# Mutating an antibody against MJ0327

The target is the uncharacterized protein MJ0327 from Methanocaldococcus jannaschii.

Target sequence: MINMKVAISMDVDKISNSFEDCKYFLIVRIDDNEVKSTKVIFNDESGKKSIVKENVNAIICKNISEENYKKFSKKIEIYHAEGDDVDKNISLFIEGELSKISNP

Starting antibody Fv, with heavy (HC) and light (LC) chains each numbered sequentially: VH: EVQLLESGGGLVQPGGSLRLSCAASGFTISSFGMSWVRQAPGKGLEWVSSILINSDYTYYADSVKGRFTISRDNSKNTLYLQMNSLRAEDTAVYYCARDPSMLYNSDRNRIVWGQGTTVTVSS VL: QAVLTQPASLSASPGASASLTCTLRSGISVDSHQIYWYQQKPGSPPQYLLRYESESMKQQGSGVPSRFSGSKDASANAGILLISGLQSEDEADYYCMIKQSGRRVFGGGTKLTVL

Structure prediction before any mutation:
């Protein structure tokens, strides 16, 4: 797979401490190890539905509730962010450095 | 064609220093994660150090932290490993390698290792 | 305790299959990590074979035959490299690796003999 969409849970310019309470989702399209585009989806019930409709391949977040983990993990791989720097975590994701969340 | 060529190995006394070079051709090293991996005679692979893709973030094995410094010079398309305070246990063949990534493109995700350069630390 | 444990050796017949295991230390879940596999023949540098996270998140190295495949056995906390249709040129040392907080950790390697 050479093309991915990744959703990152965000507060202002940092990765949020909480998937459920983040301000918005940054949808990052990555092709051939490069960010090609970004899109903002505000965090409400419509926005969470839009993540599924965007055909997002992965989520990057610091923390996620068991309820939301069960909701999304059937179709979307969920990765634990390392710190709150967005650009670093995108690079870590591309390199396969981020651990998948398997027990929220 | 994608190639990596290590150089700078040799015989050195304990406590000495060496700088290893890894010249890359066929790709731009700043666009990829790069690693040094070593192999002592008759032993397995041991990771030494890496630079993260699209960044200047560096990582080191505990055994070399504080003594070794990884760097790259984009104008020369060359990766370096500065090795200080060398010890007998640093004796190995040192390979440079382009790291595999999560996103695959057959032309860009060709994972290559150099042929290695030998470092011998002996009194 | 070693982070990754591989059996030191394994033998199998030509045409058969070999299943090489890479067991993660207690406290590190195989389900949370990409498992990378490398082959090394005597006198040569290692070569990347493949990585495996899941069936939807896996990568075959360039030029690596499809008879090499990865999987995970969660109950054993292990990554698995399956080599089917064994050929004499598959005789080599095989290393697994994981990335962990920017670090890379290799297993001790398994010497595969094809008899």
């Amino acid at each position: 797979m050479i093309n991915m969409k990744v959703a990152i849970s965000m507060d202002v310019d940092k990765i949020s401490n909480s998937f459920e309470d983040c301000k918005y989702f940054l949808i990052v399209r990555i092709d051939d190890n490069e960010v090609k585009s970004t899109k903002v989806i505000f965090n409400d019930e419509s926005g969470k539905k839009s993540i599924v409709k965007e055909n997002v391949n992965a989520i990057i977040c610091k923390n996620i509730s068991e309820e939301n983990y069960k909701k999304f993990s059937k179709k979307i791989e969920i990765y634990h962010a390392e710190g709150d720097d967005v650009d670093k975590n995108i690079s870590l994701f591309i390199e396969g450095e981020l651990s998948k969340i398997s027990n929220p | 064609e994608v190639q990596l060529l290590e150089s700078g190995g040799g015989l050195v006394q304990p406590g000495g220093s060496l700088r290893l070079s890894c010249a890359a051709s066929g790709f731009t090293i700043s666009s990829f994660g790069m690693s040094w991996v070593r192999q002592a005679p008759g032993k397995g692979l041991e990771w030494v150090s890496s630079i993260l893709i699209n960044s200047d973030y560096t990582y080191y094995a505990d055994s070399v932290k504080g003594r070794f410094t990884i760097s790259r010079d984009n104008s020369k398309n060359t990766l370096y490993l500065q090795m200080n305070s060398l010890r007998a246990e640093d004796t190995a063949v040192y390979y440079c390698a382009r790291d595999p990534s999560m996103l695959y493109n057959s032309d860009r995700n060709r994972i290559v290792w150099g042929q290695g350069t030998t470092v011998t630390v002996s009194s | 305790q070693a982070v990754l444990t591989q059996p030191a050796s394994l033998s199998a017949s030509p045409g058969a299959s070999a299943s090489l295991t890479c067991t993660l230390r207690s406290g590190i879940s195989v389900d949370s990590h990409q498992i990378y596999w490398y082959q090394q023949k005597p006198g040569s540098p290692p070569q990347y074979l493949l990585r495996y996270e899941s069936e939807s998140m896996k990568q075959q190295g360039s030029g690596v035959p499809s008879r090499f495949s990865g999987s995970k056995d969660a109950s054993a906390n292990a990554g698995i490299l399956l080599i089917s249709g064994l050929q004499s040129e598959d005789e080599a040392d095989y290393y697994c690796m994981i990335k962990q907080s920017g670090r890379r950790v290799f297993g001790g390697g398994t010497k595969l003999t094809v008899l």

Every structure and every effect on binding here is a computed prediction, not a measurement.

## CDR-L1, CDR-H3 and CDR-L3

Problem: What happens to affinity when LC His33 is mutated to Tyr?

Solution: Predicted affinity holds steady. In CDR-L1, histidine only grazes target Ser99, while tyrosine rests against it. The pose also shifts, and HC Leu52 trades target Ser91 and Leu92 for Glu97. Gains and losses may cancel, and the starting design remains the running best.

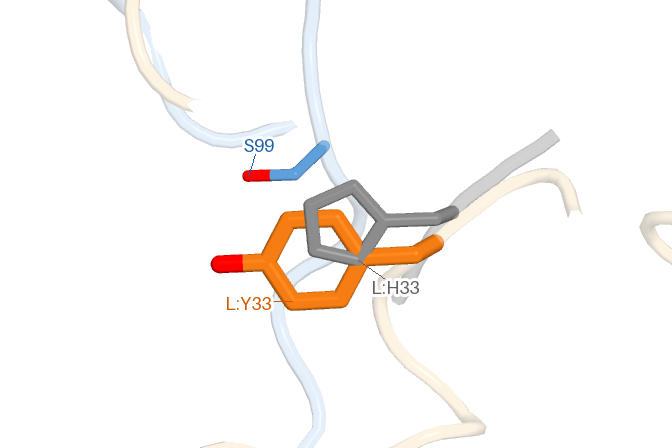
LC His33 to Tyr beside target Ser99, with the old side chain gray, the new one orange and the target blue. Dashes in these pictures mark polar contacts in a single prediction; the discussion ignores those that don't recur across predictions.

Problem: Is HC Leu103 to Phe bad news for binding?

Solution: No, the prediction is good news. This CDR-H3 leucine lies against Met4 and Ile30 on the target's strands. Phenylalanine keeps both and reaches Ile94 on a target helix, so the larger ring probably covers this hydrophobic patch more fully. The mutation is carried forward.

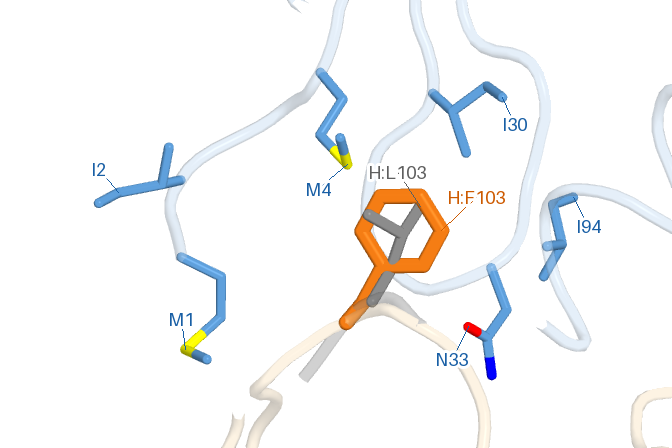
HC Leu103 to Phe among target Met1, Ile2, Met4, Ile30, Asn33 and Ile94.

Problem: Would the LC Ser101 to Gly design bind less well than the running best?

Solution: Yes, it is predicted to bind less well. Serine, in CDR-L3, only brushes target Glu82 and Glu97, and glycine brushes Glu82 alone. Such faint contacts explain little, though glycine may loosen the loop. Serine stays.

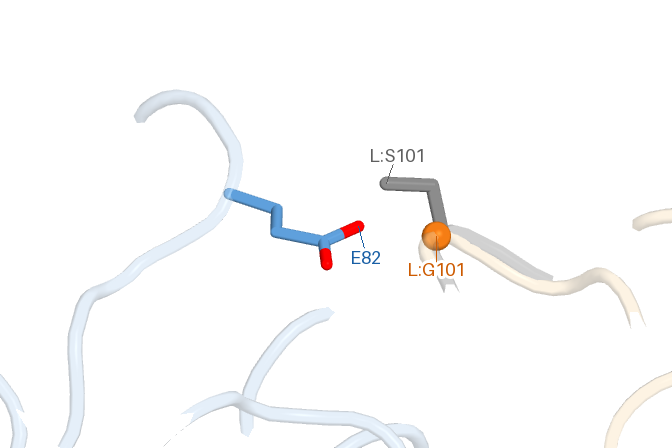
LC Ser101 to Gly near target Glu82.

## Around target Glu77 and Glu95

Problem: Is LC Met57 to Arg a help, a hindrance or neither?

Solution: A hindrance, as modelled. This CDR-L2 methionine touches target Met4 and Glu77. Arginine gives up Met4 for a salt bridge to Glu77 and a hydrogen bond to target Tyr79. Those bonds may not repay the cost of confining a long, charged side chain, and the mutation is dropped.

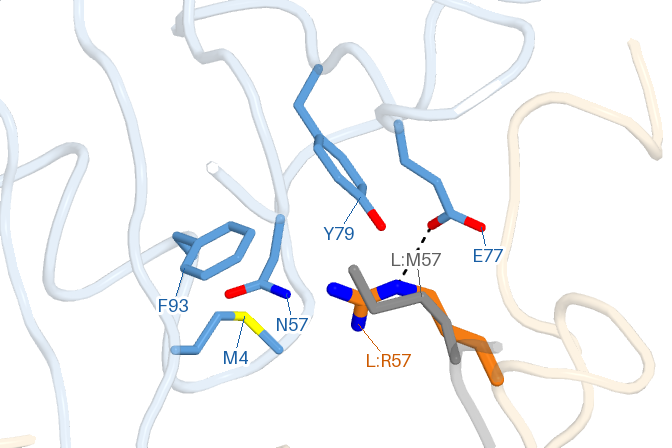
LC Met57 to Arg with target Met4, Asn57, Glu77, Tyr79 and Phe93.

Problem: Suppose LC Lys99 is mutated to Arg. What happens to binding?

Solution: Predicted binding decreases. The CDR-L3 lysine forms a salt bridge with target Glu95 and a hydrogen bond to its backbone. Arginine bridges both Glu95 and Glu97 but loses the backbone bond, and HC Gly33 also lets go of Glu95. Since the charge is unchanged, fit seems to matter. Lysine stays.

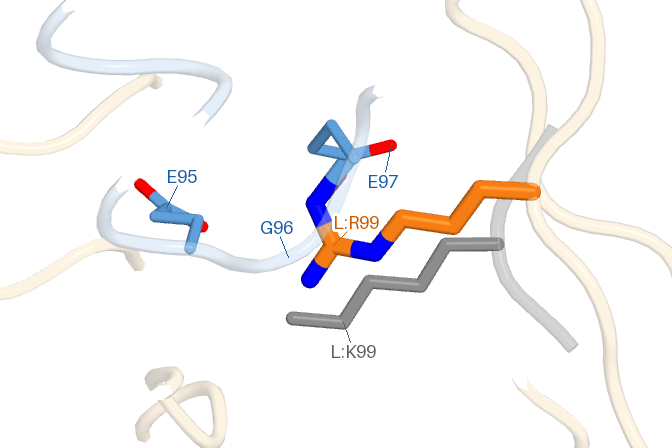
LC Lys99 to Arg beside target Glu95, Gly96 and Glu97.

Problem: Does LC Met57 to Ser damage binding?

Solution: It doesn't; computed binding improves slightly. Serine makes no lasting contact where methionine met target Met4 and Glu77. Nearby, LC Glu53 loses both its close approach to the like-charged target Glu77 and its salt bridge to target Lys100. Given the arginine result, a small side chain may simply sit more easily here. Serine joins the running best.

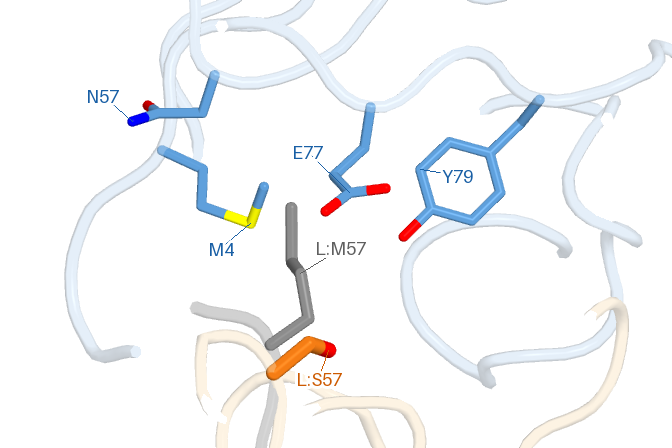
LC Met57 to Ser with target Met4, Asn57, Glu77 and Tyr79.

## The target's helix end and nearby loops

Problem: What happens to affinity when HC Asp99 to His and LC Ser32 to Asn are introduced together?

Solution: Predicted affinity falls. Histidine removes a CDR-H3 negative charge close to target Glu95, but hardly touches the target. In CDR-L1, asparagine bonds to target Ser102 and loses serine's hydrogen bonds to the backbone of target Lys100. The pose shifts, and HC Ile53 leaves target Ser91. Neither mutation can be blamed alone, and both are dropped.

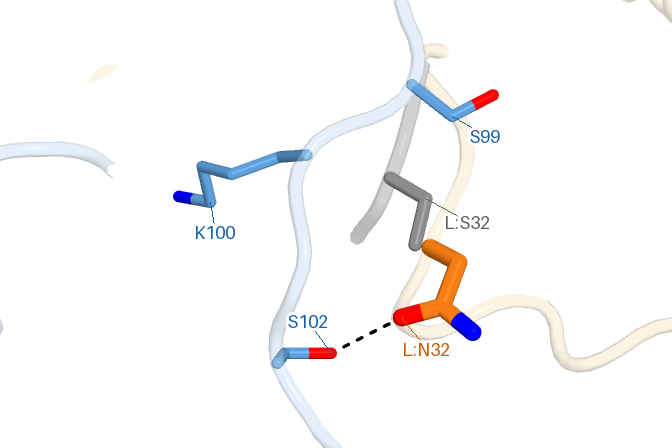
LC Ser32 to Asn beside target Ser99, Lys100 and Ser102.

Problem: Is HC Met102 to Pro bad news for binding?

Solution: No, the prediction is neither good nor bad. This CDR-H3 methionine lies against target Phe93 and Gly96 and shares a backbone hydrogen bond with Ile94. Proline, which lacks a backbone NH, keeps only Gly96. The pose shifts, and new bonds from HC Asn54 to target Ser91 and Glu95 may compensate. Methionine stays.

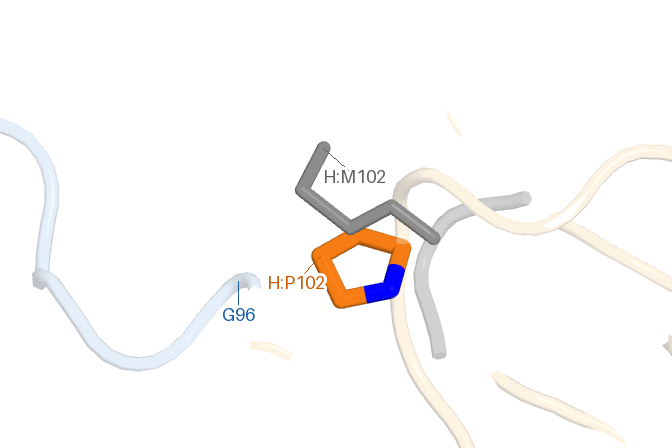
HC Met102 to Pro near target Gly96, with the old binder laid onto the new pose.

Problem: Would the LC Arg104 to His design bind less well than the running best?

Solution: No, it is expected to bind slightly better. Arginine's salt bridges from CDR-L3 to target Glu95 and Glu97 give way to a hydrogen bond with Glu97. Meanwhile, LC Ser101 gains hydrogen bonds to target Glu82 and the Glu97 backbone. The shorter side chain may let the loop settle more snugly. Histidine is kept.

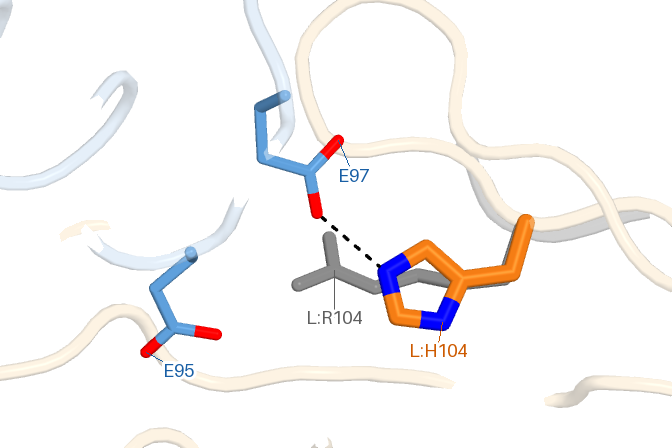
LC Arg104 to His beside target Glu95 and Glu97.

Problem: What is the verdict on LC Gly102 to Lys: help, hindrance or neither?

Solution: A predicted hindrance. This CDR-L3 glycine bonds to target Glu97 through its backbone. Lysine instead forms a salt bridge with target Glu82 and touches Leu92, while LC Ser32 loses its bonds to the target's Lys100 backbone. Making room for the side chain probably disturbs these backbone contacts. Glycine stays.

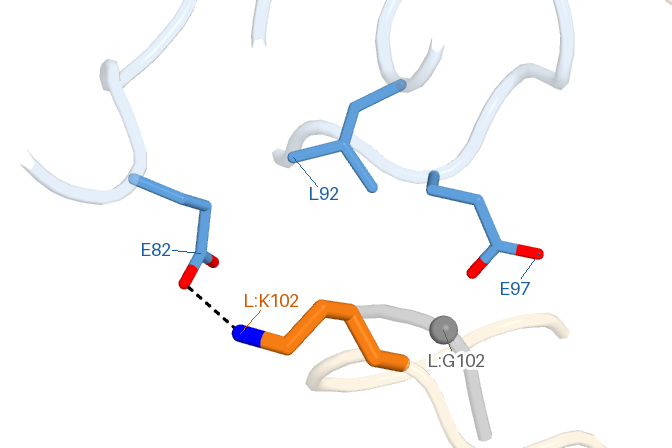
LC Gly102 to Lys with target Glu82, Leu92 and Glu97.

Problem: Suppose HC Ser101 is mutated to Thr. What happens to binding?

Solution: Modelled binding increases slightly. Threonine preserves this CDR-H3 serine's hydrogen bond to target Asn33 and its contact with Ile94, and also presses against Asn33. The extra methyl group plausibly fills a small gap. Elsewhere, HC Arg108 gains a salt bridge to target Asp32. Threonine is carried forward.

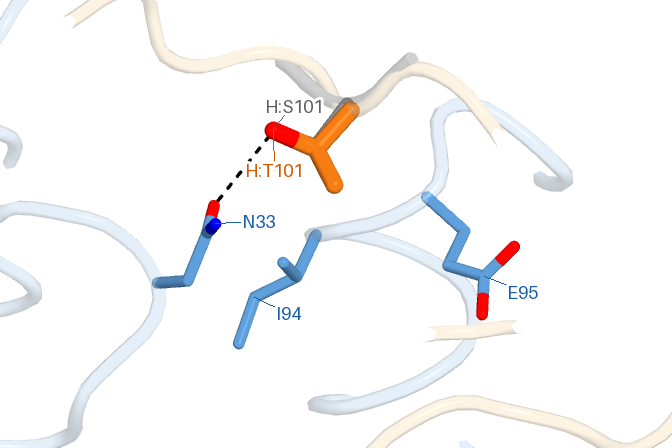
HC Ser101 to Thr among target Asn33, Ile94 and Glu95.

## Along the target's C-terminal stretch

Problem: Do HC Phe32 to Asn and LC Ser101 to Tyr together damage binding?

Solution: They don't; predicted binding improves slightly. In CDR-H1, phenylalanine skims target Asn33 and Glu95, and asparagine makes no steady contact. In CDR-L3, tyrosine keeps the backbone pairing with target Glu97, trades a hydrogen bond to Glu82 for bonds to His80 and the Ser99 backbone, and lies against Leu98. This design cannot apportion the credit, and both mutations are kept.

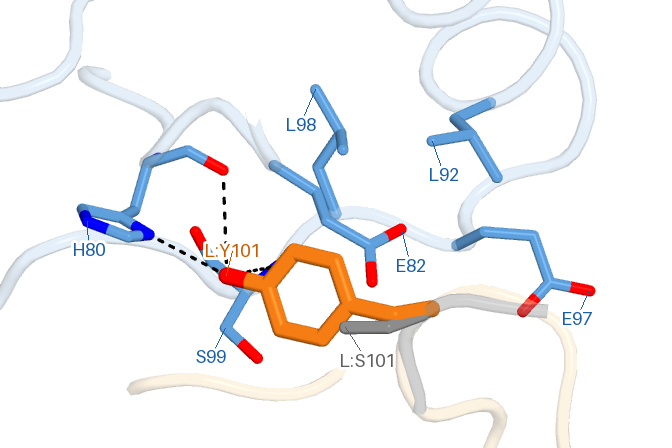
LC Ser101 to Tyr among target His80, Glu82, Leu92, Glu97, Leu98 and Ser99.

Problem: What happens to affinity when LC Ser32 is mutated to Asp?

Solution: Computed affinity holds steady. Aspartate loses serine's side-chain bond to the target's Lys100 backbone, but retains the backbone-to-backbone bond there and a hydrogen bond to target Ser102. The backbone pairing may be the part that counts. Serine stays.

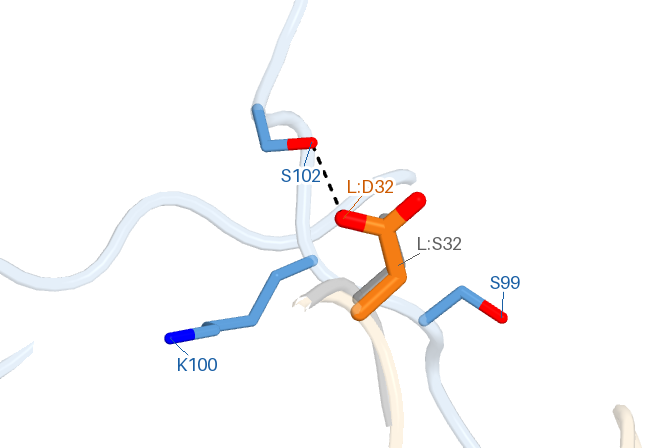
LC Ser32 to Asp beside target Ser99, Lys100 and Ser102.

Problem: Is reverting LC Tyr101 to Ser bad news for binding?

Solution: No, it is predicted to make little difference. Serine gives up target His80, Leu98 and Ser99, regains its bond to Glu82 and keeps the backbone pairing with Glu97. Tyrosine's extra contacts therefore seem dispensable. HC Asn32 may have contributed to the earlier small gain, though its contacts don't show how. The running best keeps tyrosine.

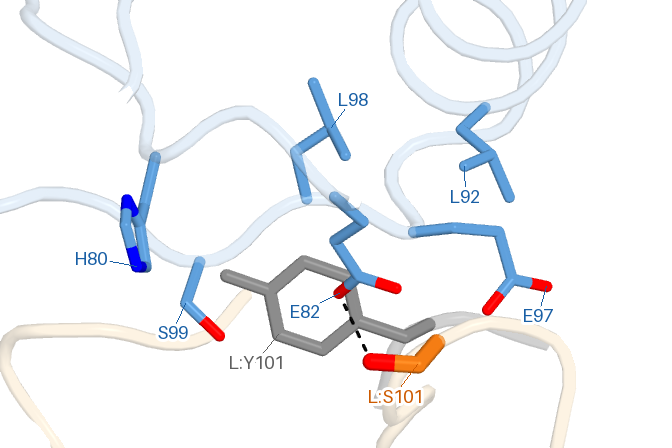
LC Tyr101 to Ser among target His80, Glu82, Leu92, Glu97, Leu98 and Ser99.

Problem: Would the LC Glu53 to Asp design bind less well than the running best?

Solution: No, it is predicted to bind better. This CDR-L2 glutamate touches and hydrogen-bonds to target Tyr79. Aspartate instead forms a salt bridge with target Lys100, while still sitting near the like-charged Glu77. Glutamate lost that same bridge earlier without apparent harm, so the shorter side chain's fit may matter as much as the bridge. Aspartate is kept.

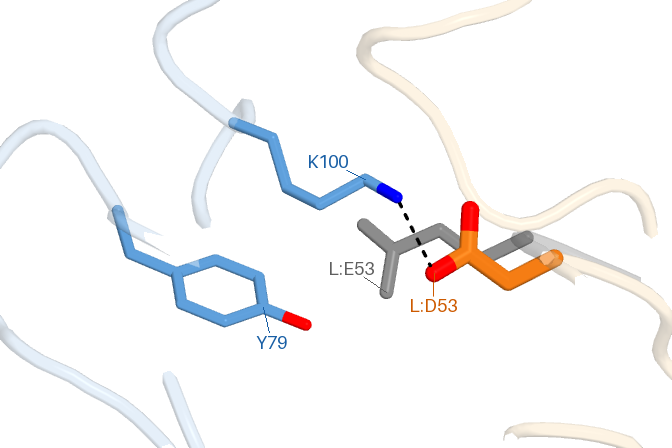
LC Glu53 to Asp with target Tyr79 and Lys100.

## The whole interface

That last design is the best overall, with a confidently modelled interface and far better predicted binding than the start. It carries HC Phe32 to Asn, Ser101 to Thr and Leu103 to Phe, along with LC Glu53 to Asp, Met57 to Ser, Ser101 to Tyr and Arg104 to His.

Final design: VH: EVQLLESGGGLVQPGGSLRLSCAASGFTISSNGMSWVRQAPGKGLEWVSSILINSDYTYYADSVKGRFTISRDNSKNTLYLQMNSLRAEDTAVYYCARDPTMFYNSDRNRIVWGQGTTVTVSS VL: QAVLTQPASLSASPGASASLTCTLRSGISVDSHQIYWYQQKPGSPPQYLLRYDSESSKQQGSGVPSRFSGSKDASANAGILLISGLQSEDEADYYCMIKQYGRHVFGGGTKLTVL

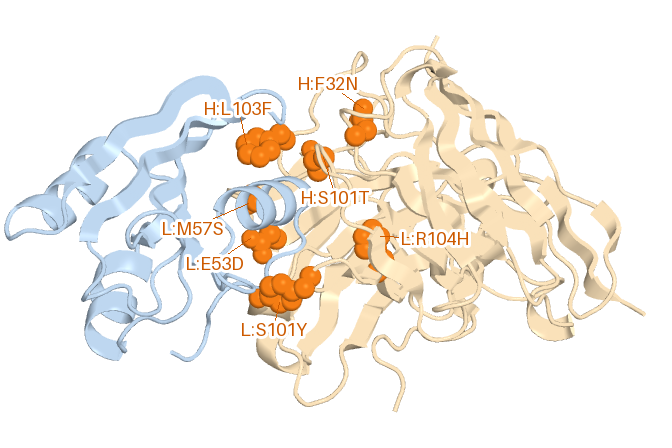
The final complex, with the target pale blue, the binder pale orange and side chains that differ from the start as orange spheres.

What does this target want from a binder? On the heavy chain, the predictions favor an aromatic ring at HC 103 over the target's hydrophobic Met4, Ile30 and Ile94, and slightly prefer threonine at HC 101 against target Asn33. HC Leu52 and Ile53, never mutated here, cover the target helix around Ser91 and Glu95.

On the light chain, they favor lysine at LC 99 for target Glu95, with glycine at LC 102 and, slightly, histidine at LC 104 for target Glu97. Serine or tyrosine serves at LC 101, and serine or aspartate at LC 32, each pairing with the target's backbone. CDR-L2 fares best with short side chains: aspartate at LC 53 facing target Lys100, and serine at LC 57.

The predictions disfavor glycine at LC 101, and they caution against chasing the target's glutamates with long, positive side chains. Arginine at LC 57 or LC 99 and lysine at LC 102 each add a salt bridge, yet each displaces existing contacts and lowers predicted binding.